Q: The target is a transcription factor zinc-finger domain-containing protein from the Terrabacteria group.

Target sequence: MKATICPKCNSTLESLIFDNIEIDRCRQCAGLWFDSLEAEKLKAIQGSETLDLGDPAVNSRFDRVLQEIKCPKCRGKMLRMLDIDLYTIWYEKCTKCHGVWLDAGEFKRYKQNFRPRGAINRTLSAFRHKSP

Starting nanobody, numbered sequentially rather than by an antibody scheme: QVQLQESGGGLVQAGGSLRLSCTTSGFTSDNDIDSWFRQAPGEEREFVGAISALDGVVDYADSVKGRFTISRDNAKNTFYLQMNSLKTEDTAVYYCARLRLDGDSFSLLVWGQGTQVTVSS

Folding the sequences together gives this model.
């Protein structure tokens, strides 16, 4: 019924609650599981970065290894997703339940991306404006 | 099922040029983007540049802008990375990838196998 095992390192997940939103964090690698739309909601909430124990300046060890994972909630196929803005973020999204997995440090990166002030030249922005 | 295959990697002296090719097969959507990434030892994969499958709009990482050019030959289902004025810092395994626009993000559809580019001083 819940995500209980980390899809990256097979350790157990712990539940955390921030602003009445429940997420899961791996006890070993500190990666984060968000149900559908929860990462987007938390991105907009001040202080939510404290859920992420990682360092956004340090690359995830999992990004250097081609690793396909299954959804920790529903075992569905995960797509590897890419955001490029101030930070480059690789993350996984479930094709069935639409939850997302971010490695430790990546949620802190995610909170910084697409902010109006302090923006650096954005890669791939030309493609974002051509499709509704 | 989209499939990608790189070719054209090799050894080249600093200041030289090299052209990489990526042959694509399978379904292509209007929101698909053909791209180049590279990975130096001990680093994460770095975006190099991309070209829209539909209209040929291109974008490049700042580190290669003005030196690298992406183009496409629709008749051969192939897109290219022309690398000029190569530096030792350009040494990496180069991968082509198909991305798809997905909201404000891109989903990775497939990687190529990679081709080594080595720039000697």
């Amino acid at each position: 019924m819940k995500a209980t095992i980390c899809p990256k390192c097979n350790s157990t997940l712990e539940s955390l609650i921030f602003d009445n939103i429940e997420i899961d964090r791996c006890r070993q690698c500190a990666g984060l599981w968000f149900d559908s739309l929860e990462a987007e909601k938390l991105k907009a909430i001040q202080g939510s970065e404290t859920l992420d124990l990682g360092d956004p300046a340090v690359n995830s060890r999992f990004d250097r290894v081609l690793q396909e994972i299954k959804c920790p909630k529903c075992r569905g196929k995960m797509l590897r997703m890419l955001d490029i803005d101030l930070y480059t973020i690789w993350y996984e999204k479930c094709t069935k339940c639409h939850g997302v997995w971010l490695d430790a440090g990546e949620f802190k990166r995610y909170k910084q991306n697409f902010r109006p002030r302090g923006a650096i030249n954005r890669t791939l922005s030309a493609f974002r404006h051509k499709s509704p | 099922q989209v499939q990608l295959q790189e070719s054209g990697g090799g050894l080249v002296q600093a200041g030289g040029s090299l052209r990489l090719s990526c042959t694509t097969s399978g379904f292509t959507s209007d929101n698909d983007i053909d791209s180049w990434f590279r990975q130096a030892p001990g680093e994460e994969r770095e975006f190099v540049g991309a070209i829209s499958a539909l209209d040929g709009v291109v974008d490049y990482a700042d580190s290669v802008k003005g030196r690298f050019t992406i183009s496409r030959d629709n008749a051969k289902n192939t897109f290219y990375l022309q690398m000029n004025s190569l530096k030792t810092e350009d040494t990496a395994v180069y991968y082509c990838a198909r991305l798809r626009l997905d909201g404000d993000s891109f989903s990775l559809l497939v990687w190529g196998q990679g081709t080594q580019v080595t720039v000697s001083s």

A: Every structure and effect described here comes from computer prediction, not measurement.

Q: In the binder's CDR3, Leu101 rests against target Arg128, and Ser107 against target Met81. How would binding shift with L101I and S107L?

A: It would likely weaken sharply. The mutant has no reliable modelled pose, so contacts cannot explain the loss, and neither substitution can be blamed alone.

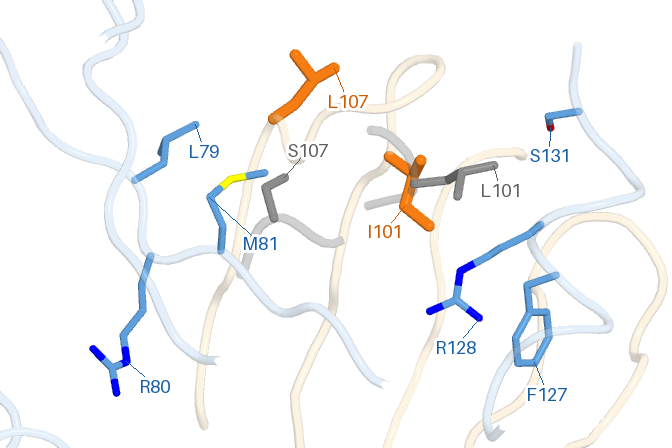
L101I and S107L overlaid on the incumbent's pose near target Met81 and Arg128, with old side chains gray, new ones orange and target residues blue. Throughout, dashed lines are the polar contacts of just the one model drawn; the discussion ignores those that don't recur across predictions.

Q: Binder Ser105 hydrogen-bonds to target Tyr91. Is S105Y, with S107A beside target Met81, likely to be harmful?

A: Yes, likely harmful, and the binder's placement becomes uncertain. Tyrosine may be too large to keep serine's hydrogen bond, though the alanine could also contribute.

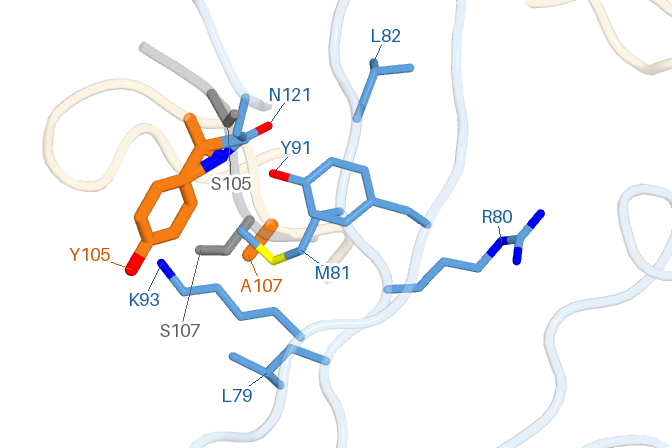
S105Y and S107A with target Met81 and Tyr91.

Q: CDR2's Leu54 grazes target Lys130. Rate L54G with S107P, again beside target Met81: helps, hurts, or neutral?

A: Hurts badly, by prediction, leaving no dependable pose. The binder residues flanking 107 form backbone hydrogen bonds with the target, and proline might distort that stretch, but its effect is not isolated.

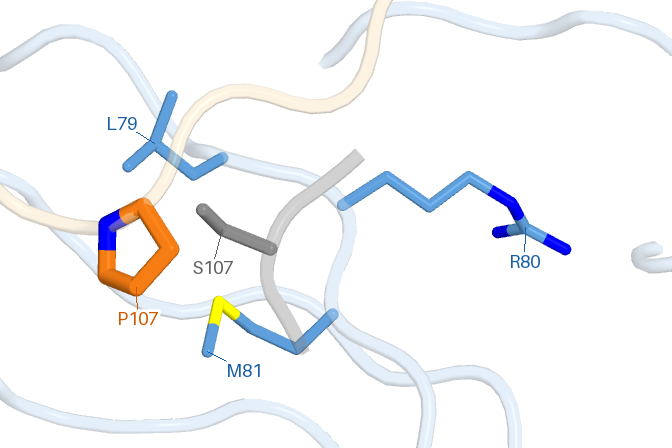
S107P overlaid on the incumbent's pose beside target Leu79, Arg80 and Met81.

Q: CDR2's Val57 touches target Phe127, and CDR3's Asp104 hydrogen-bonds through its backbone to target Arg128. What would V57T and D104Q do to binding?

A: It would probably strengthen, and this mutant becomes the incumbent. Both contacts survive, Gln104 reaches target Phe114, and binder Asp59 settles against target Leu124. A longer, neutral side chain may suit the aromatic Phe114 better than aspartate, though either substitution could be responsible.

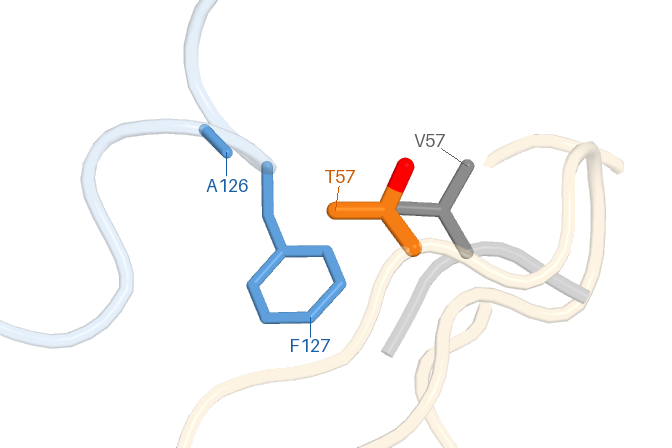
V57T beside target Ala126 and Phe127.

Q: CDR2's Ser52 lies against target Phe127, and binder Leu101 against target Arg128. Are S52D and L101I likely to harm binding?

A: No, likely beneficial, and both are carried forward. Asp52 keeps the ring contact and forms a salt bridge with target Lys130, while Ile101 now meets target Phe127. Charge pairing and a snugger fit around the ring may both contribute.

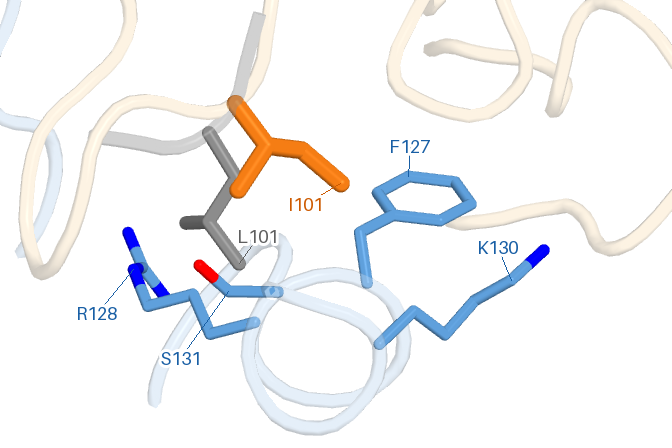
L101I among target Phe127, Arg128 and Lys130.

Q: CDR1's Asn31 only brushes target Lys130. Does N31T help, hurt, or make no difference?

A: It is predicted to hurt. Thr31 just skims target Ser131, and such faint contacts do not explain the decline.

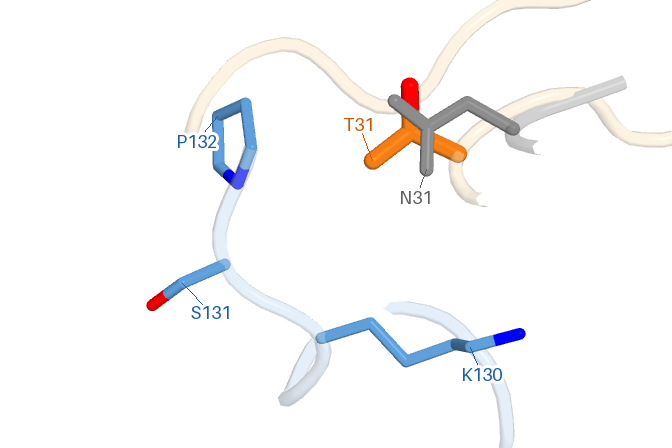
N31T near target Lys130, Ser131 and Pro132.

Q: Binder Phe106 pairs backbones with target Leu82 and touches target Leu124 and Arg128. Binder Leu108 pairs backbones with target Arg80 and leans on it. How would binding respond to F106K and L108Y?

A: It would likely weaken greatly, with no credible pose. Lysine puts a charge near a leucine and a like-charged arginine, while tyrosine needs extra room. Either might disrupt the backbone pairing.

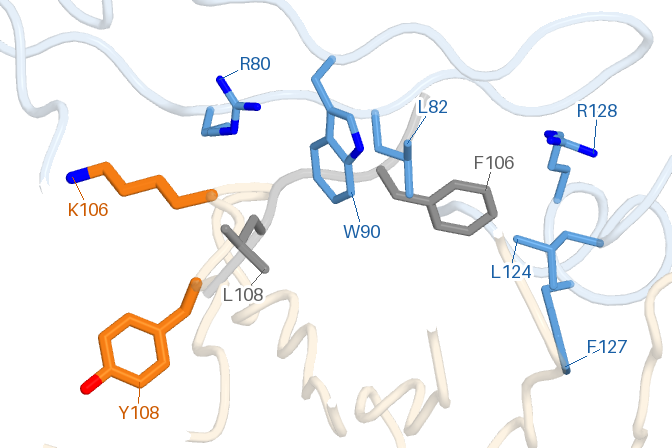
F106K and L108Y overlaid on the incumbent's pose near target Arg80, Leu82, Trp90 and Leu124.

Q: Is L108W alone, at that same contact with target Arg80, likely to be harmful?

A: Yes, likely very harmful. No clear binding arrangement emerges. Tryptophan is hydrophobic too, so its size or shape is the probable problem.

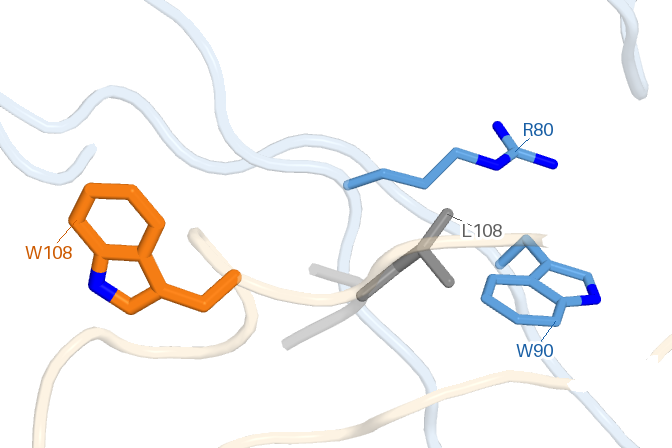
L108W overlaid on the incumbent's pose beside target Arg80 and Trp90.

Q: CDR1's Asp30 has no lasting target contact, while binder Asp52 touches target Phe127 and pairs with target Lys130. How do you rate D30S with D52S?

A: The pair is expected to hurt. Ser30 makes no regular contact either, and Ser52 keeps the ring contact without the salt bridge. Target Leu124 also loses its contact with binder Phe47 and its hydrogen bond with binder Asp59. The missing charge pair is a plausible cause, though D30S may matter too.

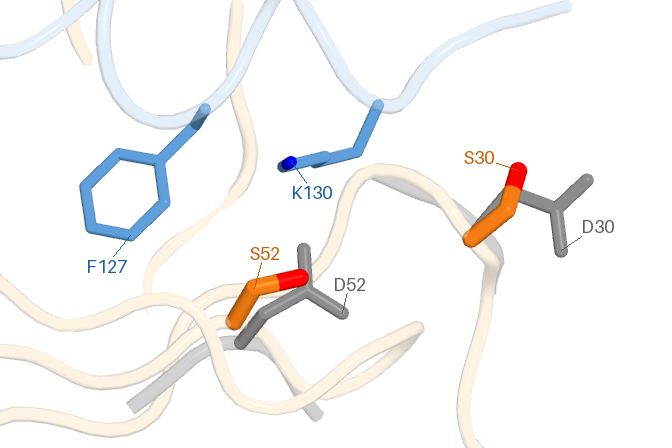
D52S and D30S with target Phe127 and Lys130.

Q: CDR2's Val58 has only glancing contact with target Phe127. How would binding shift if the binder took on V58L?

A: It would likely weaken. Leucine touches the ring just as lightly, so the contacts offer no explanation.

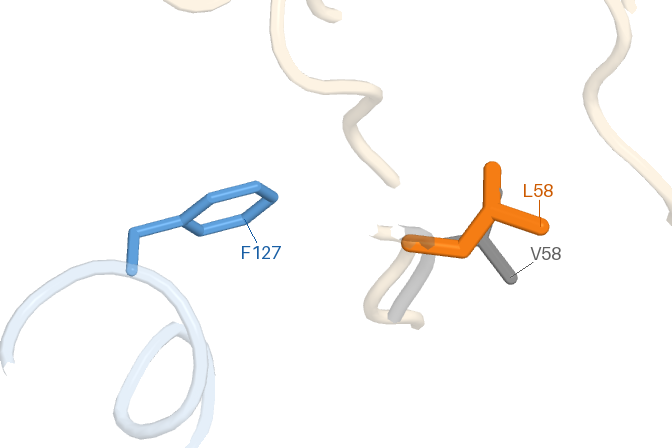
V58L near target Phe127.

Q: CDR1's Ile33 sits against target Phe127, and binder Gln104 lightly brushes target Asp83, Phe114 and Arg128. Are I33Y and Q104Y likely to do harm?

A: Yes, likely severe harm. Tyr33 has no stable contact, Tyr104 only grazes target Asp83, and the binder shifts. New contacts form, including framework hydrogen bonds to target Asn59 and Trp90, but binder Phe47 leaves target Thr123 and Leu124, and binder Asp52 leaves target Phe127. One or both tyrosines may be too bulky for the earlier pose.

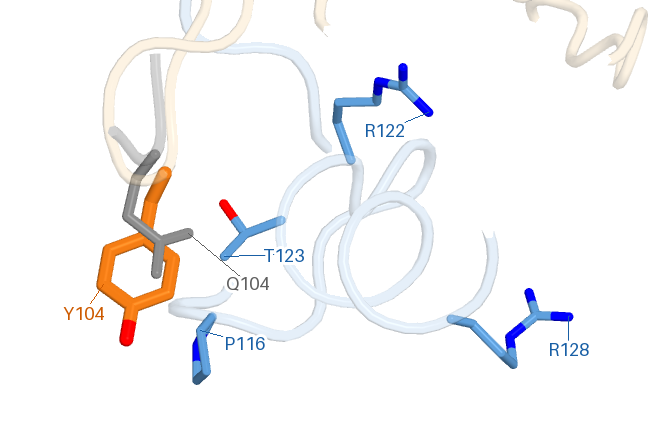
Q104Y with target Pro116, Arg122, Thr123 and Arg128.

Q: Binder Ser107 still touches target Met81. Rate S107I: helps, hurts, or neutral?

A: Helps, in the prediction, making this the new incumbent. Ile107 contacts both Leu79 and Met81 of the target. Its beta-branched side chain may cover this nonpolar patch while favoring an extended backbone. That could distinguish it from leucine, alanine and proline, although each of those came with a second substitution.

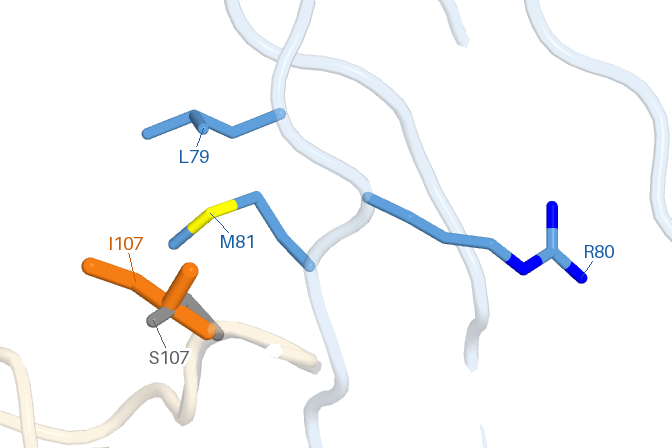
S107I beside target Leu79, Arg80 and Met81.

Q: Binder Ile101 now touches target Phe127 and Lys130, and binder Ser105 hydrogen-bonds to target Asp83 and Tyr91. What happens to binding with I101Y and S105N?

A: It would probably fall steeply, and no trustworthy pose remains. Tyrosine may crowd the site, or asparagine may misplace the hydrogen bonds.

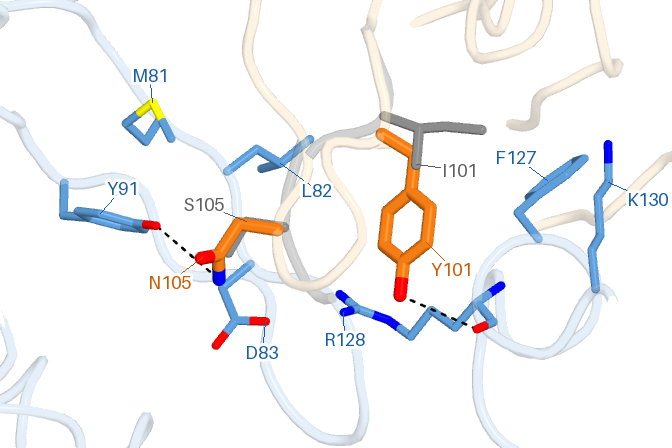
S105N and I101Y with target Asp83, Tyr91, Phe127 and Lys130.

Q: Binder Asp52 engages target Phe127 and Lys130, and binder Gln104 rests on target Phe114. Are D52G and Q104R likely to be harmful?

A: No, likely neutral, so the incumbent stays. Gly52 gives up the salt bridge and most of the ring contact, and target Lys130 loses binder Ile101 but hydrogen-bonds to binder Thr57. Arg104 keeps the Phe114 contact and hydrogen-bonds to target Tyr110 and, through its backbone, to target Arg128. Gains and losses may cancel.

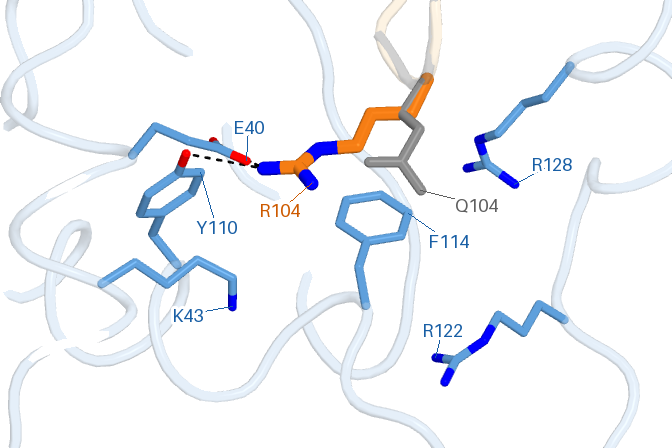
Q104R near target Tyr110, Phe114 and Arg128.

Q: Would I101W alone, where the isoleucine meets target Phe127 and Lys130, help, hurt, or be neutral?

A: It is predicted to hurt greatly, and the binder cannot be placed with confidence. Together with the tyrosine mutant, this suggests too little room for a large ring at 101.

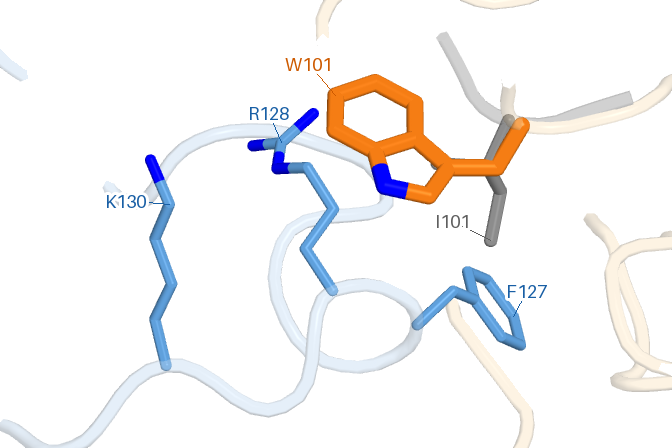
I101W among target Phe127, Arg128 and Lys130.

Q: Binder Gln104 contacts target Phe114, and binder Ile107 covers target Leu79 and Met81. How would binding shift on reverting them with Q104D and I107S?

A: It would likely weaken a great deal. Asp104 makes a backbone hydrogen bond to target Arg128 but misses Phe114, and Ser107 keeps only Met81. Binder Ser105 also loses its bond to target Asp83, although binder Asp59 regains target Phe127. Reduced nonpolar contact is a plausible reason, consistent with the gain from S107I alone.

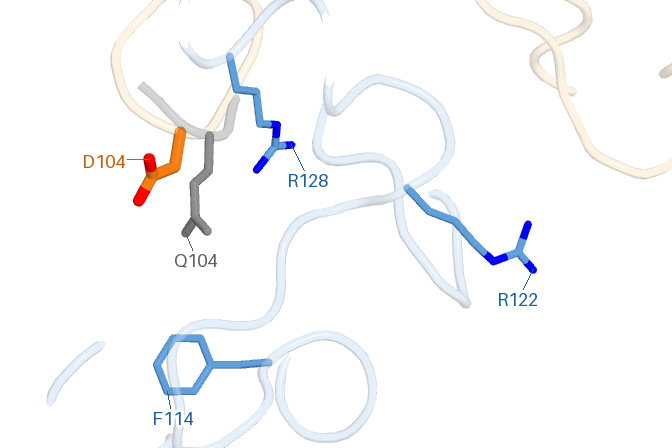
Q104D near target Phe114, Arg122 and Arg128.

Q: Which design comes out best?

A: The incumbent carrying S52D, V57T, L101I, D104Q and S107I. Its predicted binding is far better than the starting design's, and its interface is modelled with confidence.

Final sequence: QVQLQESGGGLVQAGGSLRLSCTTSGFTSDNDIDSWFRQAPGEEREFVGAIDALDGTVDYADSVKGRFTISRDNAKNTFYLQMNSLKTEDTAVYYCARLRIDGQSFILLVWGQGTQVTVSS

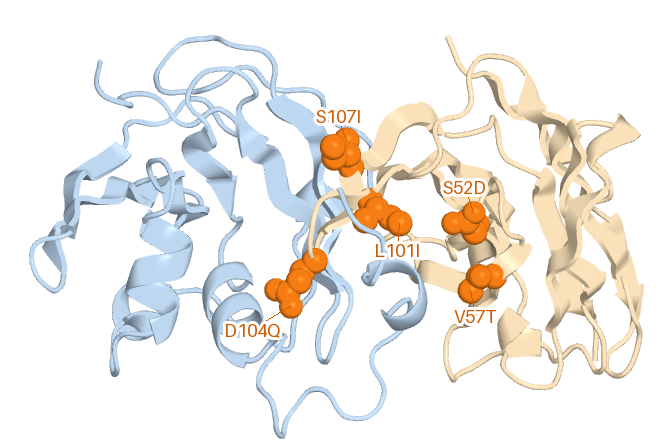
The final complex, with the target pale blue, the binder pale orange and the side chains that differ from the start as orange spheres.

Q: What does this target want from a binder?

A: The predictions favor a CDR3 whose Phe106 and Leu108 pair backbones with target Leu82 and Arg80. Between them, isoleucine at 107 covers target Leu79 and Met81, the only gain traced to a single substitution. Alongside, a small hydroxyl side chain at 105 reaches target Asp83 and Tyr91, and a long polar one at 104 meets target Phe114.

Around target Phe127, they favor modestly sized binder residues such as Ile33, Ala50, Thr57 and Ile101, with aspartate at 52 to pair with target Lys130, though that pairing may be replaceable. The framework's Phe37, Phe47 and Trp111, which no mutant alters, cover nonpolar target residues including Leu82, Ile84 and Trp90.

They disfavor tryptophan at binder positions 101 and 108 most clearly. On evidence from paired substitutions only, they also caution against tyrosine at 33, lysine at 106, proline at 107 and larger residues at 105. Even at the edge of the interface, they favor keeping the binder's Asn31 and Val58.